# Reshaping a nanobody against ClpS

The starting design was a 125-residue nanobody that sat against helices and a strand of the ATP-dependent Clp protease adaptor ClpS from Acuticoccus.

Target sequence: MTTDTTATPELKTATKPKAERPKLHKVLLLNDDYTPREFVVRVLKAVFRIGGETAHTIMMTAHQKGACVVSVYPAQVAETKANEANAMAQDAGHPLQFTTEPEE

Starting nanobody: QVQLVETGGGLVQAGGSLRLSCAASGRTFSNYMMAWFRQAPGTEREFVALINPDGRAYYADSVKGRFVISRDNDKNMAYLQMNSLKSEDTAIYYCGAIDIRPRGPGVYEIIKIYWGQGTQVTVSS

Folding the sequences together gives this model.
């Protein structure tokens, strides 16, 4: 009969952060070959409040490369903005599409 | 980090031609997309033309067929050849250099746009 007296050290982690901030999401503009360029720029300016120079550059980058980051927001705001932009496109009869994905 | 200087602006009669030049400082010129924008009094800056590092060009509808953008990566230069000029082409023309970065498969982000101070083009009838 053996007795063992082993103190098990307490396995507490360091203090956790108080609250996790909402994760950021990118809004992406996806290229399409049908939506008029001026319409794409109008949506970027109206929904995302992007200046005209940057809006044209985003539109042309998506055209050239496939997709371009429009802006970054907390997840709920990103989805709301993308839905708003997609609704404008649907109302005008264009296949223009914005999506969201995590920033990381 | 990059400086842009536009030259070649001036007064020209309608129907005439002008060639703008944009000299860029820095070793990374060949990696930038280059663009021309213009601004008439009381308006926003308006897209004119853009050229990729590989030489593929894009134009606003209002200038397509009349303007030609080009670049010389060895000289760190971008150019805008403007033909068949109209009075509505009167504006300050700005050169831009666009730094983009990949963010995933087929996904890019604009990191920074550098602007020159502009050159005046005036088209008289």
């Amino acid at each position: 009969m053996t007795t063992d007296t082993t103190a098990t050290p307490e396995l507490k982690t360091a203090t956790k952060p108080k609250a996790e901030r909402p994760k950021l999401h990118k809004v992406l503009l996806l290229n399409d070959d049908y939506t008029p360029r001026e319409f794409v720029v109008r949506v970027l300016k109206a929904v995302f409040r992007i200046g005209g120079e940057t809006a044209h550059t985003i539109m042309m980058t998506a055209h050239q490369k496939g997709a371009c980051v429009v802006s970054v927001y907390p997840a709920q705001v990103a989805e709301t903005k993308a839905n708003e932009a997609n609704a404008m496109a649907q109302d005008a009869g264009h296949p223009l599409q914005f999506t969201t994905e995590p920033e990381e | 980090q990059v400086q842009l200087v536009e030259t070649g602006g001036g007064l020209v009669q309608a129907g005439g031609s002008l060639r703008l030049s944009c000299a860029a400082s820095g070793r990374t010129f060949s990696n930038y997309m280059m663009a021309w924008f213009r601004q008439a009094p009381g308006t926003e800056r308006e897209f004119v033309a853009l050229i990729n590092p590989d030489g593929r060009a894009y134009y606003a509808d209002s200038v397509k067929g009349r303007f030609v953008i080009s670049r010389d990566n060895d000289k760190n230069m971008a150019y805008l050849q403007m033909n068949s000029l109209k009075s509505e082409d009167t504006a300050i023309y700005y050169c831009g250099a666009i730094d983009i970065r990949p963010r995933g498969p087929g996904v890019y982000e604009i990191i920074k746009i550098y602007w020159g101070q502009g050159t005046q083009v005036t088209v008289s009838s």

Numbering is sequential along each chain and follows no antibody scheme. The nanobody's CDR3 loop ran beside a target strand, with G106 and Y108 making backbone hydrogen bonds to it, while I98, I110 and I113 gathered around target T57. Framework residues covered target E53 and H56, and CDR2 reached target R37, M60, H63 and Q64.

All structures and binding changes here came from a model's predictions; none was measured. Each candidate was built on the incumbent, the best design so far.

## V107->I + Y108->D

V107 rested on target L28, while Y108 lay against target K65 and paired its backbone with A67 and V69. The predicted binding outlook was strongly negative. The model could not place the nanobody reliably. Trading an aromatic ring for a short, charged group may have unsettled the strand pairing, though neither change was tested alone.

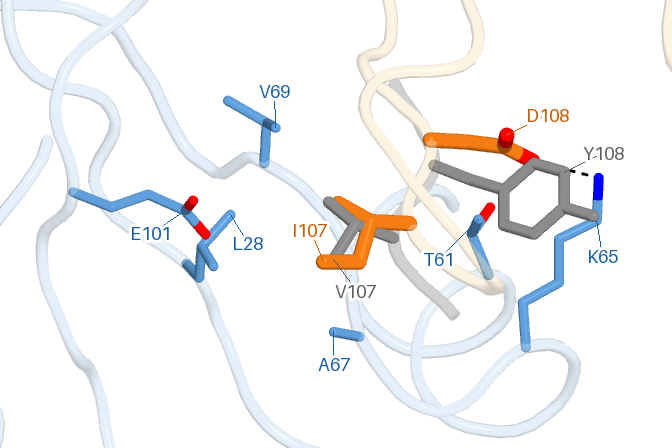
V107->I + Y108->D near target L28, K65, A67 and V69, with old side chains gray, new ones orange and target residues blue. Dashes in these pictures mark polar contacts in a single prediction; the text goes by what most predictions agree on, which may be fewer bonds.

## M33->Q + I110->E

M33 grazed target T57, T61 and Q64, and I110 nestled against target T57, I58 and C68. The pair probably impaired binding severely, according to the model. No dependable pose emerged, perhaps because burying glutamate's charge in a partly nonpolar site is costly.

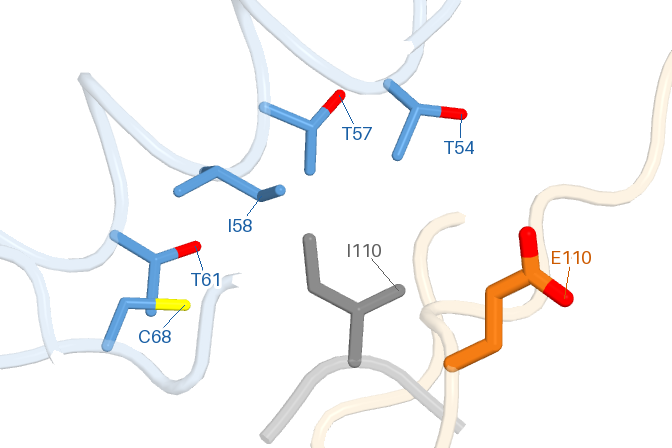
I110->E laid onto the incumbent's pose, near target T57, I58 and C68.

## Y58->W + I100->P

Y58 leaned on target M60 and H63, while I100 brushed target T61 and K65. The computed verdict was reduced binding. Tryptophan kept both partners and added target Q64, while proline only skimmed T61. The larger ring may have fitted less well, or proline may have constrained CDR3 unfavorably.

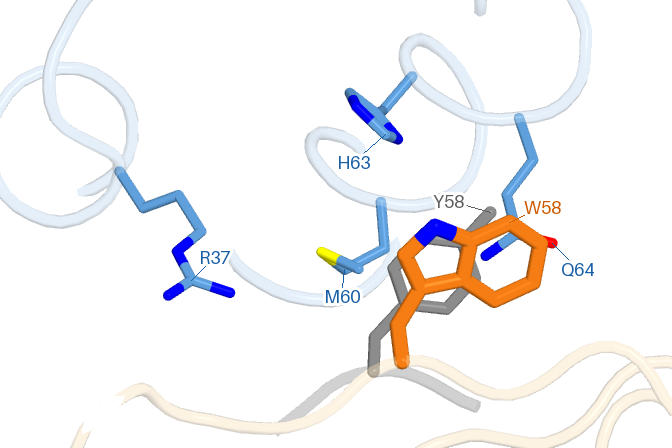
Y58->W beside target M60, H63 and Q64.

## Y108->R + E109->F

Y108 bonded to the target strand, and its neighbor E109 lay on target V69. Predicted binding after these changes was much weaker. The nanobody shifted: R108 formed a salt bridge with target E101, and F109 took over the K65 contact and the V69 backbone bond. G106, V107 and I110 lost their holds on target A67, L28 and T57, respectively. The new salt bridge apparently could not repay that disruption.

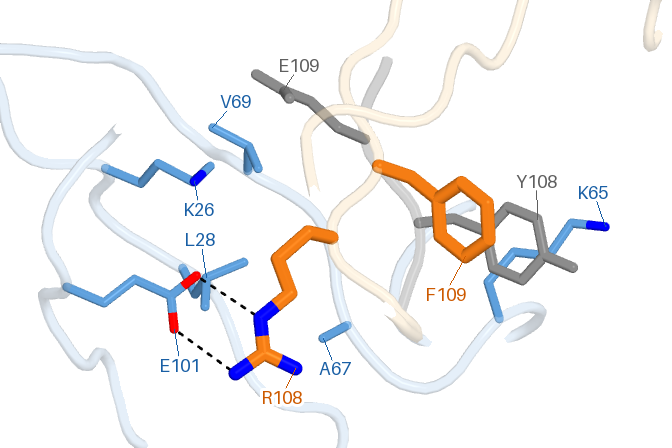
Y108->R + E109->F near target K26, K65, V69 and E101, with the old binder laid onto the new pose.

## Y108->M + I110->Q

Y108 covered target K65, and I110 spanned target T57, I58 and C68. For this pair, modeled binding was lower. M108 preserved the strand pairing, while Q110 hydrogen-bonded to target T57 and the I58 backbone but left C68. Such bonds may not have compensated for stripping water from a polar amide, and losing the tyrosine ring could also have mattered.

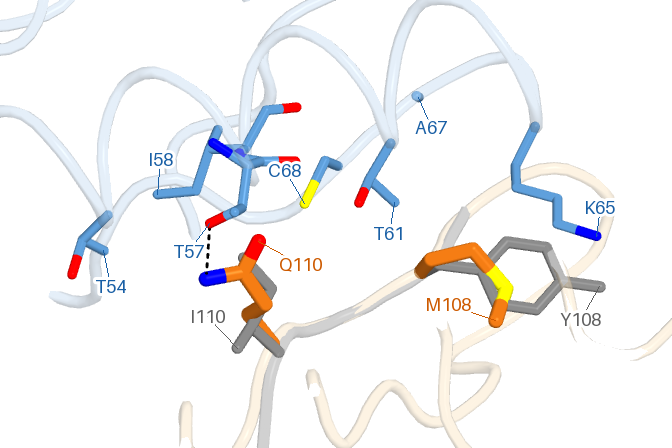
Y108->M + I110->Q among target T57, I58, T61 and K65.

## Y32->L + I113->L

Y32 in CDR1 had no lasting target contact, and I113 touched target T57. Modeling suggested that the binder roughly retained its affinity. L113 reached target T54 as well as T57, and binder I100 settled against target K65. A similar hydrophobic side chain seemed acceptable here, but the starting design remained the incumbent.

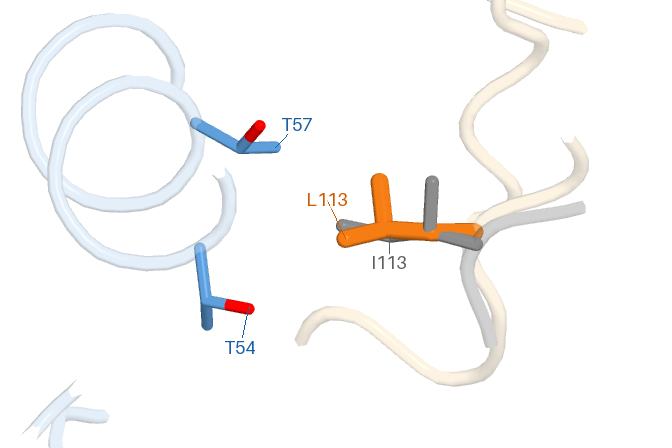
I113->L beside target T54 and T57.

## Y32->M + I110->V

Y32 lacked a regular partner, whereas I110 met target T57, I58 and C68. The predicted outlook for binding was neutral. V110 kept only T57, and binder R45 lost its salt bridge to target E53, but binder L50 and I100 gained contact with target M60 and K65. These effects may have canceled, and neither change was kept.

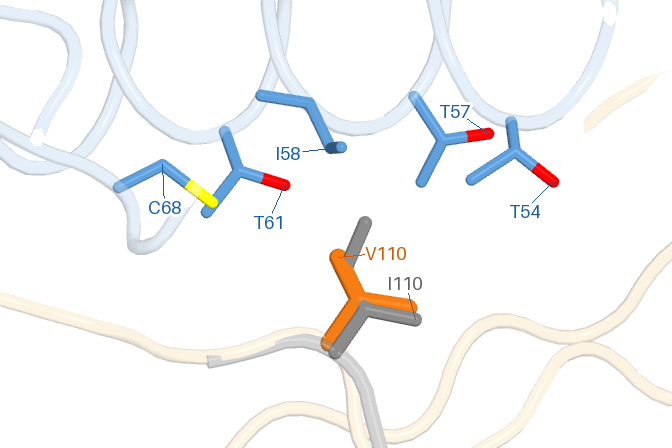
I110->V near target T57, I58 and C68.

## Y59->D + R103->Y

Y59 hydrogen-bonded through its backbone to target R37, and R103 in CDR3 skimmed target K26 and V69. In the model, these changes probably impaired binding. Y103 sat more fully on both partners, but D59 lost touch with the target. Even a backbone bond can depend on the side chain, plausibly through its effect on local shape.

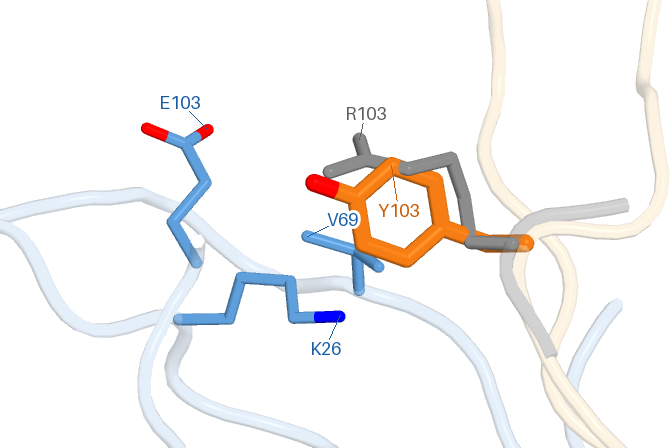
R103->Y near target K26, V69 and E103.

## Y58->R + Y108->D

Y58 covered target M60 and H63, and Y108 lay along target K65 and the adjoining strand. The model's verdict was sharply reduced binding, with no trustworthy pose. Both aromatic contacts had given way to charged groups. Y108->D had now appeared in two heavy losses, making it a suspect without clearing Y58->R.

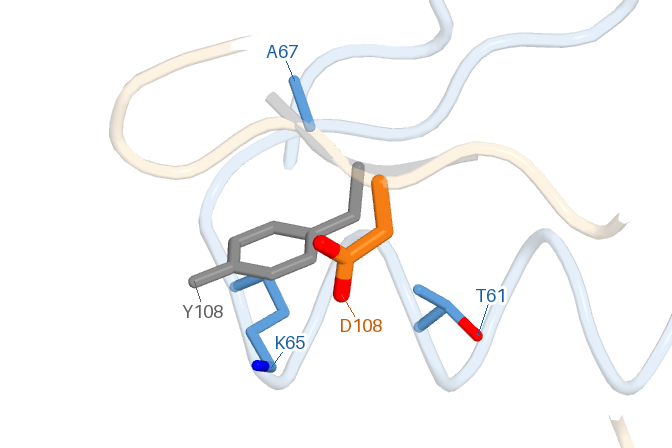
Y108->D near target T61, K65 and A67.

## L50->S + Y108->L

L50 in CDR2 just reached target M60, while Y108 pressed on target K65. Binding afterward was predicted to be far weaker. Yet S50 still grazed M60, and L108 kept the backbone bonds while touching target T61 and K65. The contacts did not explain so large a drop.

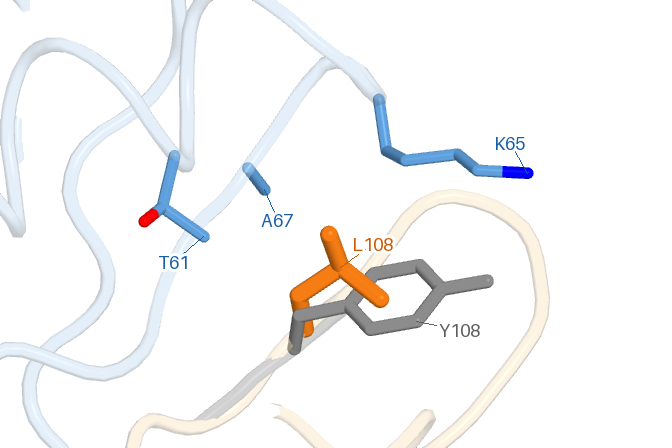
Y108->L beside target T61, K65 and A67.

## I98->N + I110->P

Both isoleucines rested on target T57, with I110 also reaching I58 and C68. For this candidate, computed binding was much lower, and its placement was uncertain. Asparagine likely weakened the hydrophobic cluster, and proline may have distorted the backbone near the strand pairing.

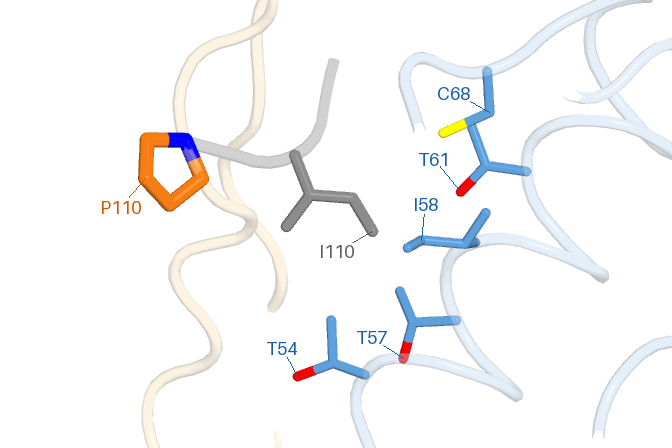
I110->P laid onto the incumbent's pose, near target T57, I58 and C68.

## M33->N + R103->L

M33 lightly touched target T57, T61 and Q64, as R103 did target K26 and V69. Modeling suggested that affinity stayed about the same. N33 gained a hydrogen bond to Q64 and L103 leaned on K26, so better-defined contacts brought no evident net benefit. The incumbent stayed.

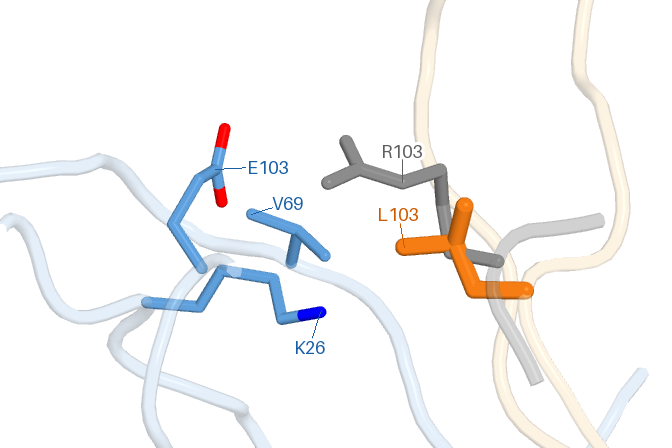
R103->L near target K26, V69 and E103.

## Y59->R + Y108->R

Y59 made its backbone bond to target R37, and Y108 made its own to target A67 and V69. The computed binding outlook was negative. This time R108 kept the strand pairing and lay against target T61 and K65, but R59 lost the R37 bond. That loss, or placing a positive charge beside K65, could have been responsible.

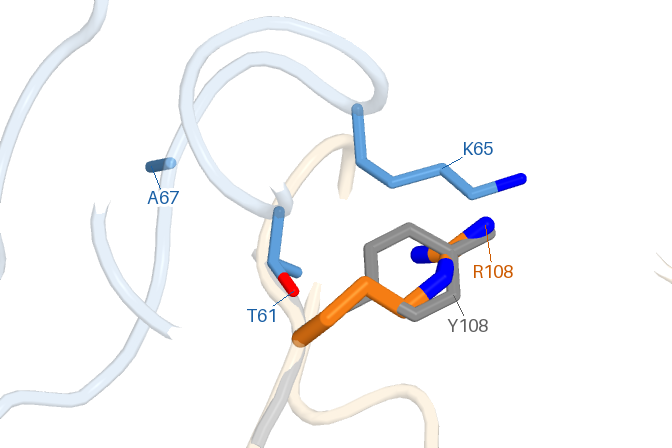
Y108->R beside target T61, K65 and A67.

## Y108->M + I110->N

Y108 sat on target K65, and I110 against target T57, I58 and C68. These changes were predicted to impair binding greatly, and no reliable pose was found. The earlier Y108->M + I110->Q candidate differed only at position 110 and lost less, suggesting that the shorter amide suited this site even less than glutamine.

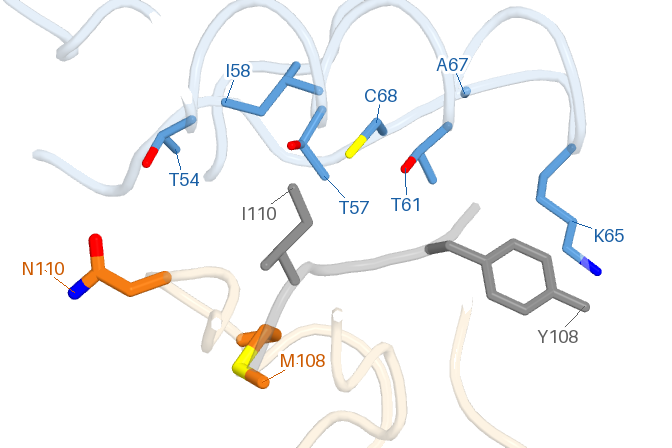
Y108->M + I110->N laid onto the incumbent's pose, near target T57, I58, K65 and C68.

## G106->R + I110->V

G106 paired its backbone with target A67, while I110 contacted target T57, I58 and C68. The predicted verdict was improved binding, and this candidate became the incumbent. R106 kept the backbone bond, and V110 held T57 and I58. Since I110->V had earlier been part of a neutral pair, replacing the flexible glycine may have steadied the loop, but no variant isolated that effect.

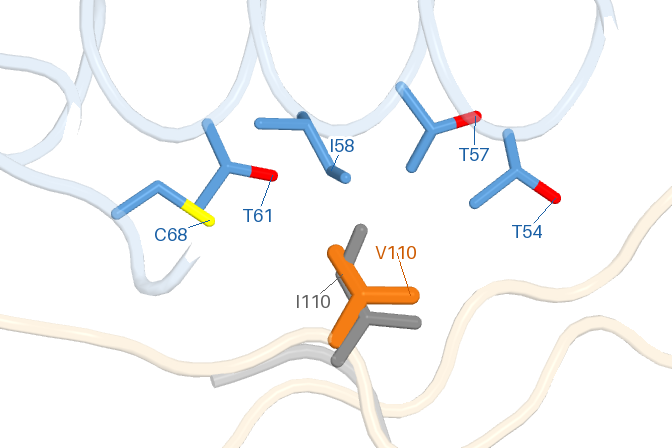
I110->V among target T57, I58 and C68.

## M33->N + N52->S

In the new incumbent, M33 grazed target T57, T61 and Q64, and N52 rested against Q64. Modeled binding after these changes was stronger, and both were carried forward. N33 hydrogen-bonded to Q64, which S52 only brushed. The same bond had appeared earlier without a gain, so its value may have depended on the smaller serine nearby or on the differences in CDR3.

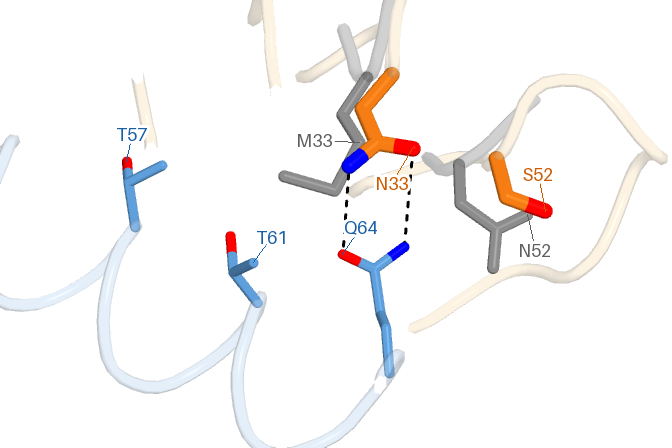
M33->N + N52->S near target T57, T61 and Q64.

## L50->V + Y59->F

L50 now skimmed target Q64, and Y59 still bonded to target R37. For this pair, predicted binding was lower than the incumbent's. V50 made glancing contact with target M60 and Q64, while F59 stayed near R37 without the hydrogen bond. Every replacement of Y59 had lost that bond, hinting that even the ring alone was insufficient, although each came with a second change.

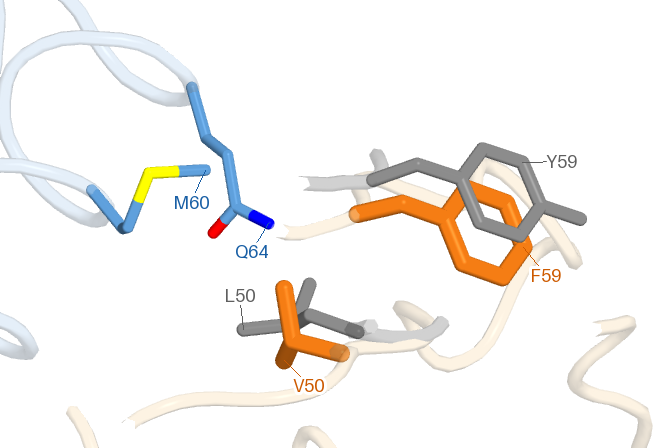
L50->V + Y59->F with target M60 and Q64.

## The final design: M33->N + N52->S + G106->R + I110->V

The best design carried these four changes. It was predicted to bind far better than the start, with a confidently modeled interface.

Final nanobody: QVQLVETGGGLVQAGGSLRLSCAASGRTFSNYNMAWFRQAPGTEREFVALISPDGRAYYADSVKGRFVISRDNDKNMAYLQMNSLKSEDTAIYYCGAIDIRPRGPRVYEVIKIYWGQGTQVTVSS

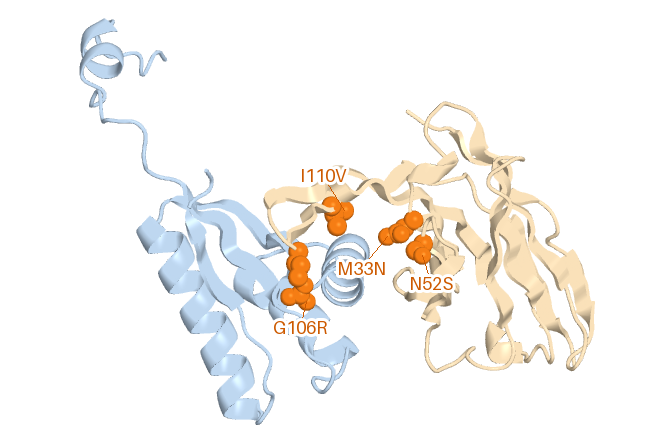
The final complex, with the target pale blue, the binder pale orange and side chains that differ from the start as orange spheres.

## What ClpS wants from a binder

The predictions favored a CDR3 whose backbone paired with target A67 and V69, with binder Y108 lying on target K65. Position 106 accepted arginine without losing its backbone bond. Around target T57, they favored aliphatic side chains on the binder: isoleucine at 98, isoleucine or valine at 110, and isoleucine or leucine at 113.

Beyond CDR3, they favored keeping Y58 on target M60 and H63 and Y59 bonded to target R37, with the small polar pair N33 and S52 beside target Q64. The framework contacts with target K45, E53 and H56 persisted, but the residues making them were never varied.

Because changes came in pairs, the warnings remain inferences. The predictions argued against replacing binder Y108, Y58 or Y59, against a charged, polar or proline residue at 110, and against gaining a new contact at the expense of the original strand pairing.